# Design review: a minibinder for Ala-tRNA(Pro) deacylase

Target, Ala-tRNA(Pro) deacylase from Pseudonocardiaceae: MTGQDGYHAILHLLDAHGTAYRVMEHEPAGPTAEASAQRGHDLTDAAKCLIVELKGETEPKYVLAVVEGHRRVHLKSVRRLFGCSDASLAPAEVAERFGRAKIGSIPPFAFEGALELVVDVRLLDHPTIYFNAARLDRSLELDVRSYLQVAMPRIARIAR

Starting binder, 63 residues: NEDEEEDEEDKKEQRKAFLKMIKFYAEEAEKAAEEGGADGEKAAKNYLKNIKNTQESMAISQQ

The site combines a hydrophobic patch (Val121, Leu124, Leu148, Met152 and Ile155) with accessible backbone along Met152 to Ile155 and a border of arginines (Arg145, Arg154 and Arg157). The binder's first helix lays Ala17, Phe18, Met21, Phe24 and Tyr25 on the patch, while its second runs past target Met152 and Arg154 toward Leu81.

All structures and binding outcomes here are computed, not measured. Each candidate is built from and compared with the template, meaning the best design so far. Mutations always refer to the binder.

## p.Ser57Asp

Flagging p.Ser57Asp: predicted to bind far more loosely than the template. Ser57, in helix 2, hydrogen-bonds to the backbone of target Ile155 and rests against Ala156. The candidate cannot be placed reliably, but aspartate's short side chain may hold a charge too close to that backbone. Serine stays.

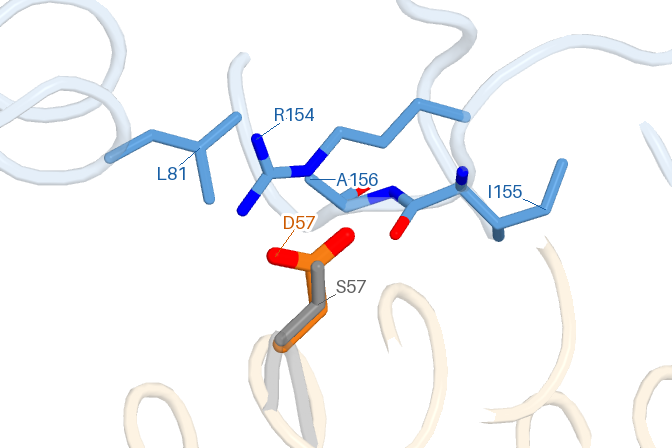
p.Ser57Asp laid onto the template's pose, with the old side chain gray, the new one orange, and target Leu81, Arg154, Ile155 and Ala156 blue. In every panel, a dashed line is a polar contact in that particular model; the discussion ignores those that don't recur across predictions.

## p.Ala17Trp + p.Tyr47Thr

Seemingly, p.Ala17Trp + p.Tyr47Thr has far lower predicted affinity than the template. Binder Ala17 sits against target Val121, and binder Tyr47 against target Met152. No dependable complex emerges. Tryptophan may crowd the interface, or threonine may fall short of the methionine, and neither is kept.

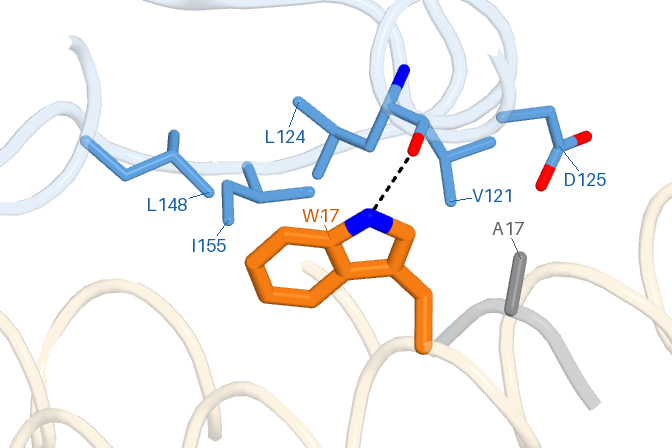
p.Ala17Trp beside target Val121, Leu124, Asp125, Leu148 and Ile155.

## p.Asp10Ser + p.Asn50Asp

The binder is next modified through p.Asp10Ser + p.Asn50Asp, and its modelled affinity falls sharply. In the template, which stands, Asp10 forms a salt bridge with target Arg157 and Asn50 hydrogen-bonds to the backbone of target Met152. Serine lacks the charge, and aspartate cannot donate a hydrogen bond as asparagine can. Either could matter, though the new pose is uncertain.

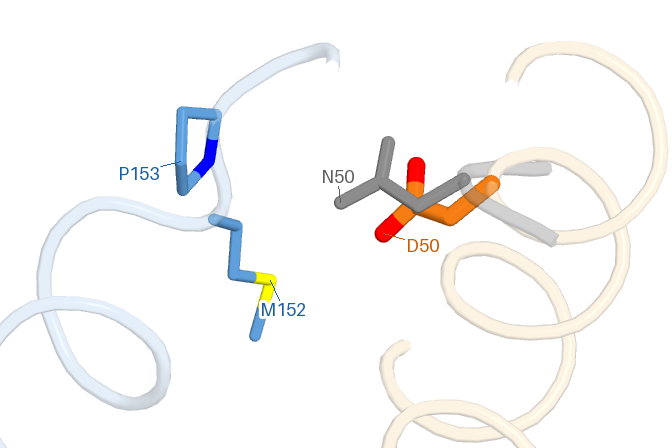
p.Asn50Asp laid onto the template's pose, near target Met152 and Pro153.

## p.Asp10Asn + p.Ile60Met

When you put p.Asp10Asn + p.Ile60Met into the binder, predicted affinity falls. Asparagine removes the charge that pairs with target Arg157, and flexible methionine replaces a branched side chain touching target Leu81. Without a trustworthy pose the cause remains open, and both are dropped.

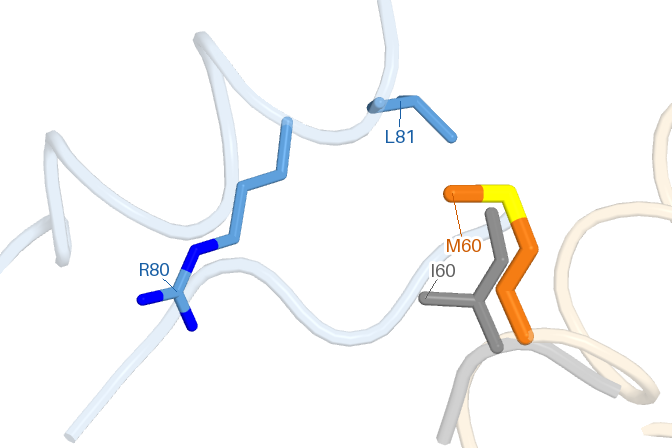
p.Ile60Met beside target Arg80 and Leu81.

## p.Gln14Glu + p.Phe24Trp

What happens to computed binding with p.Gln14Glu + p.Phe24Trp is that it goes down. Binder Gln14 lies along target Arg157 and hydrogen-bonds to it, while binder Phe24 covers target Arg145 and Leu148. Losing the amide or enlarging the ring might spoil the fit, but the candidate's placement is too doubtful to tell. The template is unchanged.

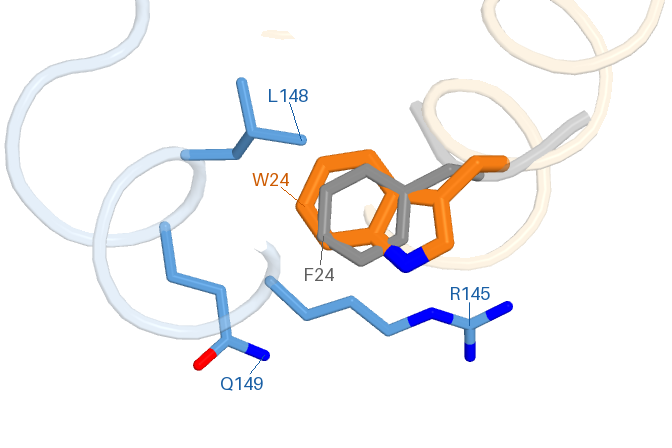
p.Phe24Trp beside target Arg145, Leu148 and Gln149.

## p.Glu28Ser + p.Asn53Trp

Flagging p.Glu28Ser + p.Asn53Trp: probably indistinguishable from the template in predicted binding. Ser28 gives up glutamate's hydrogen bond to target Gln149 and only grazes that residue, which binder Phe24 now touches. Trp53 leans on target Arg154, as asparagine does. These positions may be tolerant, or the effects may cancel. Neither mutation is carried forward.

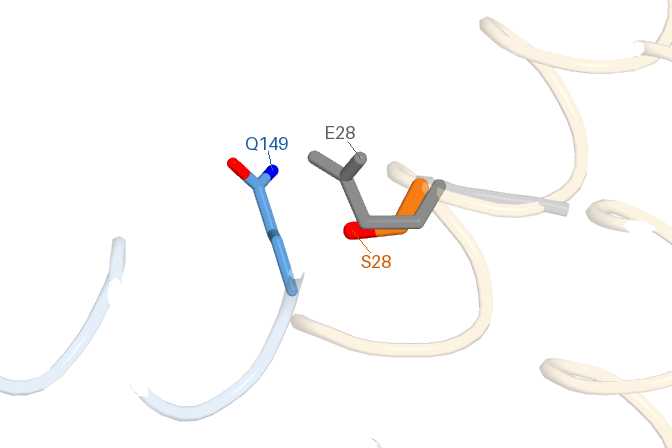
p.Glu28Ser beside target Gln149.

## p.Asp10Trp + p.Phe24Tyr

The modelled affinity of p.Asp10Trp + p.Phe24Tyr is seemingly lower than the template's. Tryptophan cannot form Asp10's salt bridge with target Arg157, and tyrosine adds a hydroxyl to the ring lying on target Arg145 and Leu148. Lost charge pairing or a poorly accommodated hydroxyl could be responsible, but no reliable structure settles it. Both are set aside.

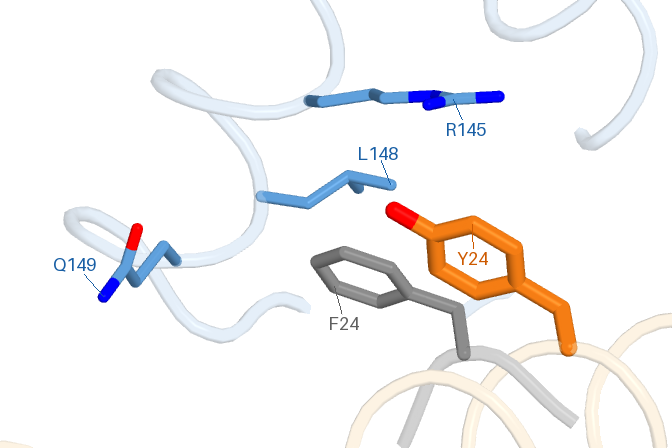
p.Phe24Tyr beside target Arg145, Leu148 and Gln149.

## p.Met21Ala

Through p.Met21Ala, the binder's predicted affinity rises. Met21 reaches from helix 1 to target Leu124, Leu148 and Ile155, whereas alanine touches only Ile155, and the binder shifts. Its Asp7 gains a salt bridge with target Arg80, its Glu13 meets target Arg157, and its Gln14 hydrogen-bonds to that arginine's backbone.

In exchange, binder Phe18 leaves target Val121 and Ile155, and binder Ser57 loses its backbone hydrogen bond to Ile155. A smaller central residue plausibly lets the whole helix settle more favorably. This candidate becomes the template.

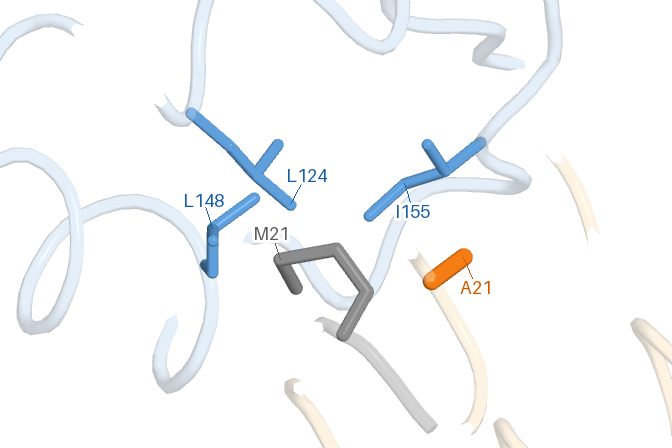
p.Met21Ala beside target Leu124, Leu148 and Ile155.

## p.Ala17Phe + p.Asn50Tyr

When you introduce p.Ala17Phe + p.Asn50Tyr, expected affinity drops steeply. Binder Ala17 now nestles among target Val121, Ala156 and Arg157, and binder Asn50 lies against target Met152. A rigid aromatic ring may be too bulky in either place, although no credible pose confirms this. The pair is discarded.

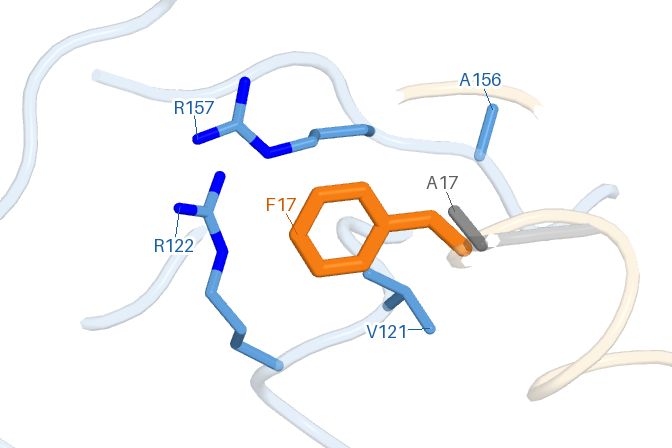
p.Ala17Phe laid onto the template's pose, near target Val121, Arg122, Ala156 and Arg157.

## p.Tyr25Phe

What p.Tyr25Phe does to predicted binding is raise it greatly. Removing the hydroxyl sacrifices a hydrogen bond to the backbone of target Pro153, but the ring stays on Ile155. In helix 2, Asn46 and the backbone of Ala43 gain hydrogen bonds to target Gln149, while in helix 1 Asp7 presses against target Arg80. Binder Phe24 parts from target Arg145, and binder Ser57 loses a hydrogen bond to target Arg154.

The inference is that a purely nonpolar ring suits this patch and frees the helices to adjust, which outweighs the hydroxyl's bond. The template now carries p.Met21Ala + p.Tyr25Phe.

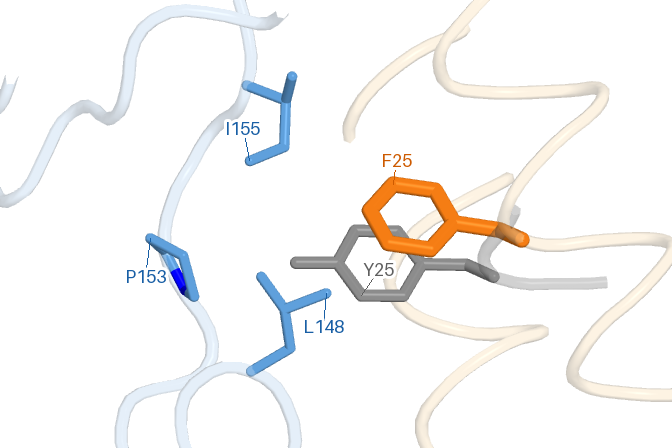
p.Tyr25Phe beside target Leu148, Pro153 and Ile155.

## p.Asn46Ala

Flagging p.Asn46Ala: modelled as looser than the template. Alanine cannot make asparagine's hydrogen bond to target Gln149 and scarcely reaches Met152. Binder Ala43 and Asn50 also lose hold of those residues, respectively, and binder Asp10 loses a salt bridge with target Arg80. Binder Phe24 and Ser57 regain their arginine contacts, apparently without making up the loss. Asn46 seems to anchor helix 2 and is retained.

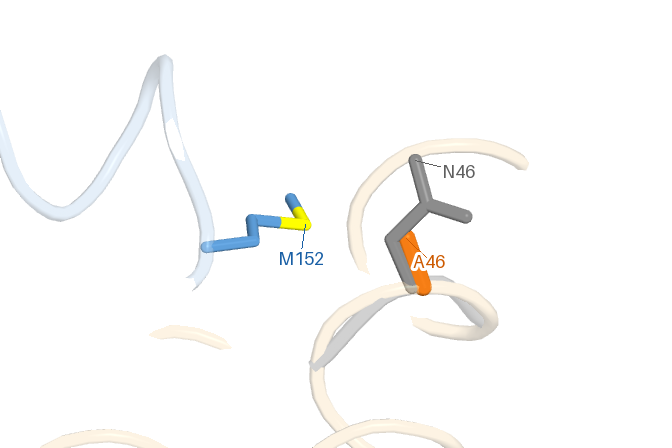
p.Asn46Ala near target Met152, with the old binder laid onto the new pose.

## p.Asp7Gly

Seemingly, p.Asp7Gly leaves computed affinity far below the template's. Asp7 forms salt bridges with target Lys76 and Arg80, while glycine makes no lasting contact. As the pose shifts, binder Asp10 separates from Arg80 and binder Gln14 trades its bond to the backbone of target Arg157 for one to the side chain. Binder Glu6 newly pairs with that arginine. The lost charge anchor likely matters, and glycine may also fray the helix. Asp7 stays.

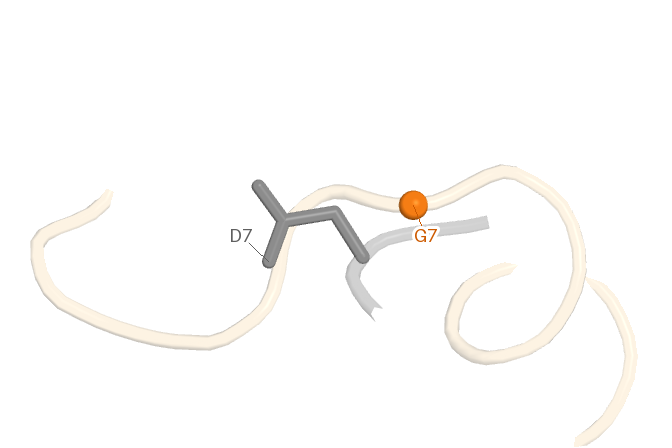
p.Asp7Gly, with the old binder laid onto the new pose and no target residue close enough to draw.

## p.Asp3Leu

It is through p.Asp3Leu that the binder changes next, and its predicted affinity holds steady. Neither side chain engages the target consistently from the start of helix 1, which probably explains the indifference. The template keeps Asp3.

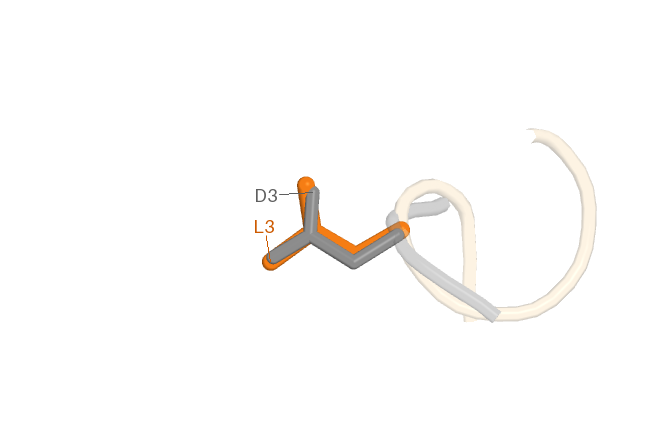
p.Asp3Leu, with no target residue near enough to show.

## p.Ala17Arg + p.Glu28Phe

When you put in p.Ala17Arg + p.Glu28Phe, modelled affinity stays about level. Binder Arg17 keeps alanine's contact with target Val121, leaves Arg157 and forms a salt bridge with Asp125, but also approaches the like-charged Arg122. Binder Phe28 extends glutamate's contact with target Arg145 to Leu148 and Gln149.

The binder shifts, and its Asp7 disengages from target Lys76 and Arg80. Gains in one region appear to offset losses in another, so the template stands.

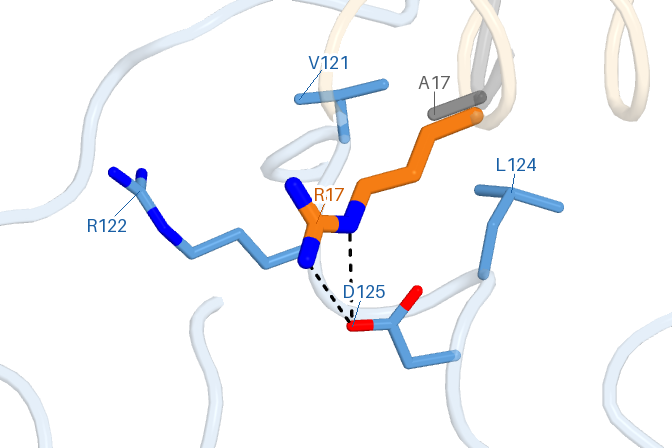
p.Ala17Arg near target Val121, Arg122, Leu124 and Asp125, with the old binder laid onto the new pose.

## p.Ala21Asn

What happens with p.Ala21Asn is that predicted binding goes far down. Alanine rests on target Ile155, whereas asparagine touches Leu124 with the binder in a different pose. A larger, polar amide is probably costly to bury in this hydrophobic patch. Ala21 remains.

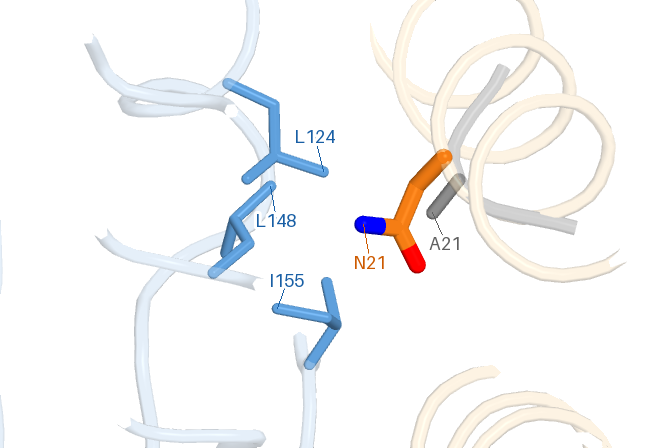
p.Ala21Asn near target Leu124, Leu148 and Ile155, with the old binder laid onto the new pose.

## p.Asn50Leu + p.Ser57Glu

Flagging p.Asn50Leu + p.Ser57Glu: predicted to bind more tightly than the template. Leu50 replaces a polar contact on target Met152 with a hydrophobic one. Where Ser57 only brushes target Leu81 and Arg154, Glu57 lies against the leucine and forms a salt bridge with the arginine. Binder Phe25 also reaches target Leu124, while binder Phe18 leaves Leu81.

Glutamate's extra length may place its charge better than the aspartate tried earlier, though the template has changed since then. Neither mutation can be credited alone, and both join the template.

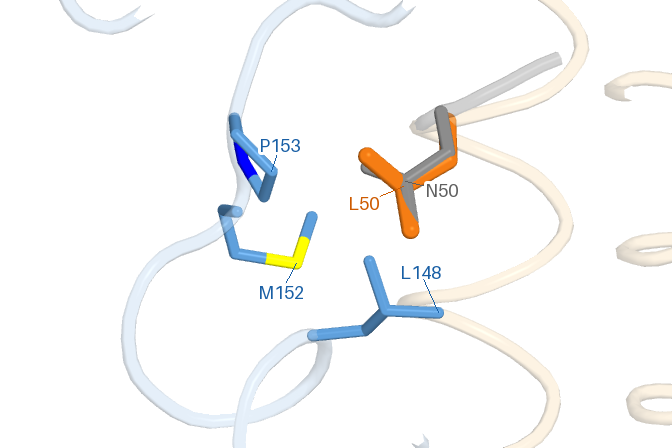
p.Asn50Leu beside target Leu148, Met152 and Pro153.

## p.Gln14Phe

Compared with the template, p.Gln14Phe seemingly has lower computed affinity. Phenylalanine still lies on target Arg157 but cannot reproduce glutamine's hydrogen bond to its backbone. The binder shifts, gaining contacts with target Val121 and Arg145 while its Asp7 and Asp10 lose their salt bridges at target Lys76 and Arg80. Gln14 may hold helix 1 in register, and it is kept.

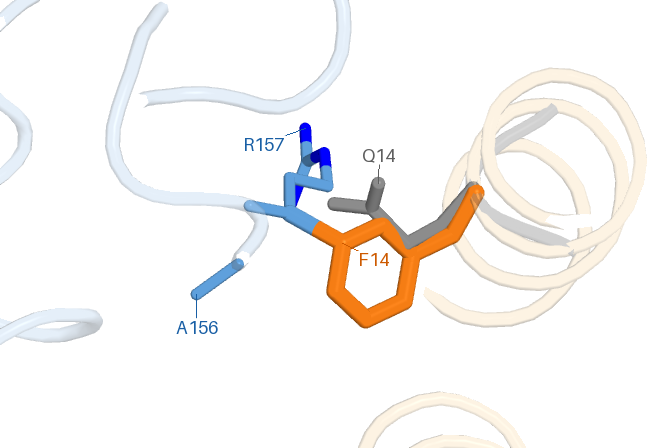
p.Gln14Phe near target Ala156 and Arg157, with the old binder laid onto the new pose.

## p.Met21Ala + p.Tyr25Phe + p.Asn50Leu + p.Ser57Glu

This combination is the best overall, with a confidently modelled interface and far better predicted binding than the starting design.

Final binder: NEDEEEDEEDKKEQRKAFLKAIKFFAEEAEKAAEEGGADGEKAAKNYLKLIKNTQEEMAISQQ

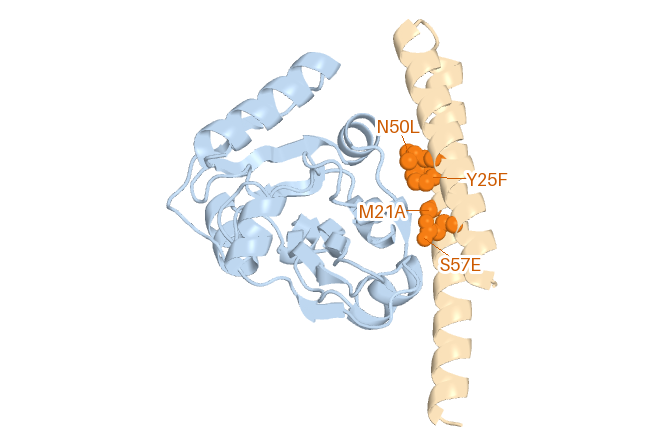
The final complex, with the target pale blue, the binder pale orange and the side chains that differ from the start as orange spheres.

## What this target wants

At the hydrophobic patch, the predictions favor a small nonpolar residue at binder position 21, against target Ile155, and phenylalanine over tyrosine at 25. Binder Phe24 completes the cover on target Leu124 and Leu148.

Around that core, they favor polar anchors: an acid at 7 for target Lys76 and Arg80, glutamine at 14 for the backbone of target Arg157, and asparagine at 46 for target Gln149. Single mutations support each of these. Evidence from pairs alone supports keeping Asp10, placing leucine at 50 against target Met152, and using glutamate at 57 to reach target Arg154.

The predictions disfavor glycine at 7, phenylalanine at 14, asparagine at 21, alanine at 46 and, in the starting design, aspartate at 57. Aromatic rings at 17 are also suspect, though tried only in pairs, while flexible arginine is tolerated there alongside Phe28. Because one mutation can move the whole binder, weigh each new contact against the anchors it may displace.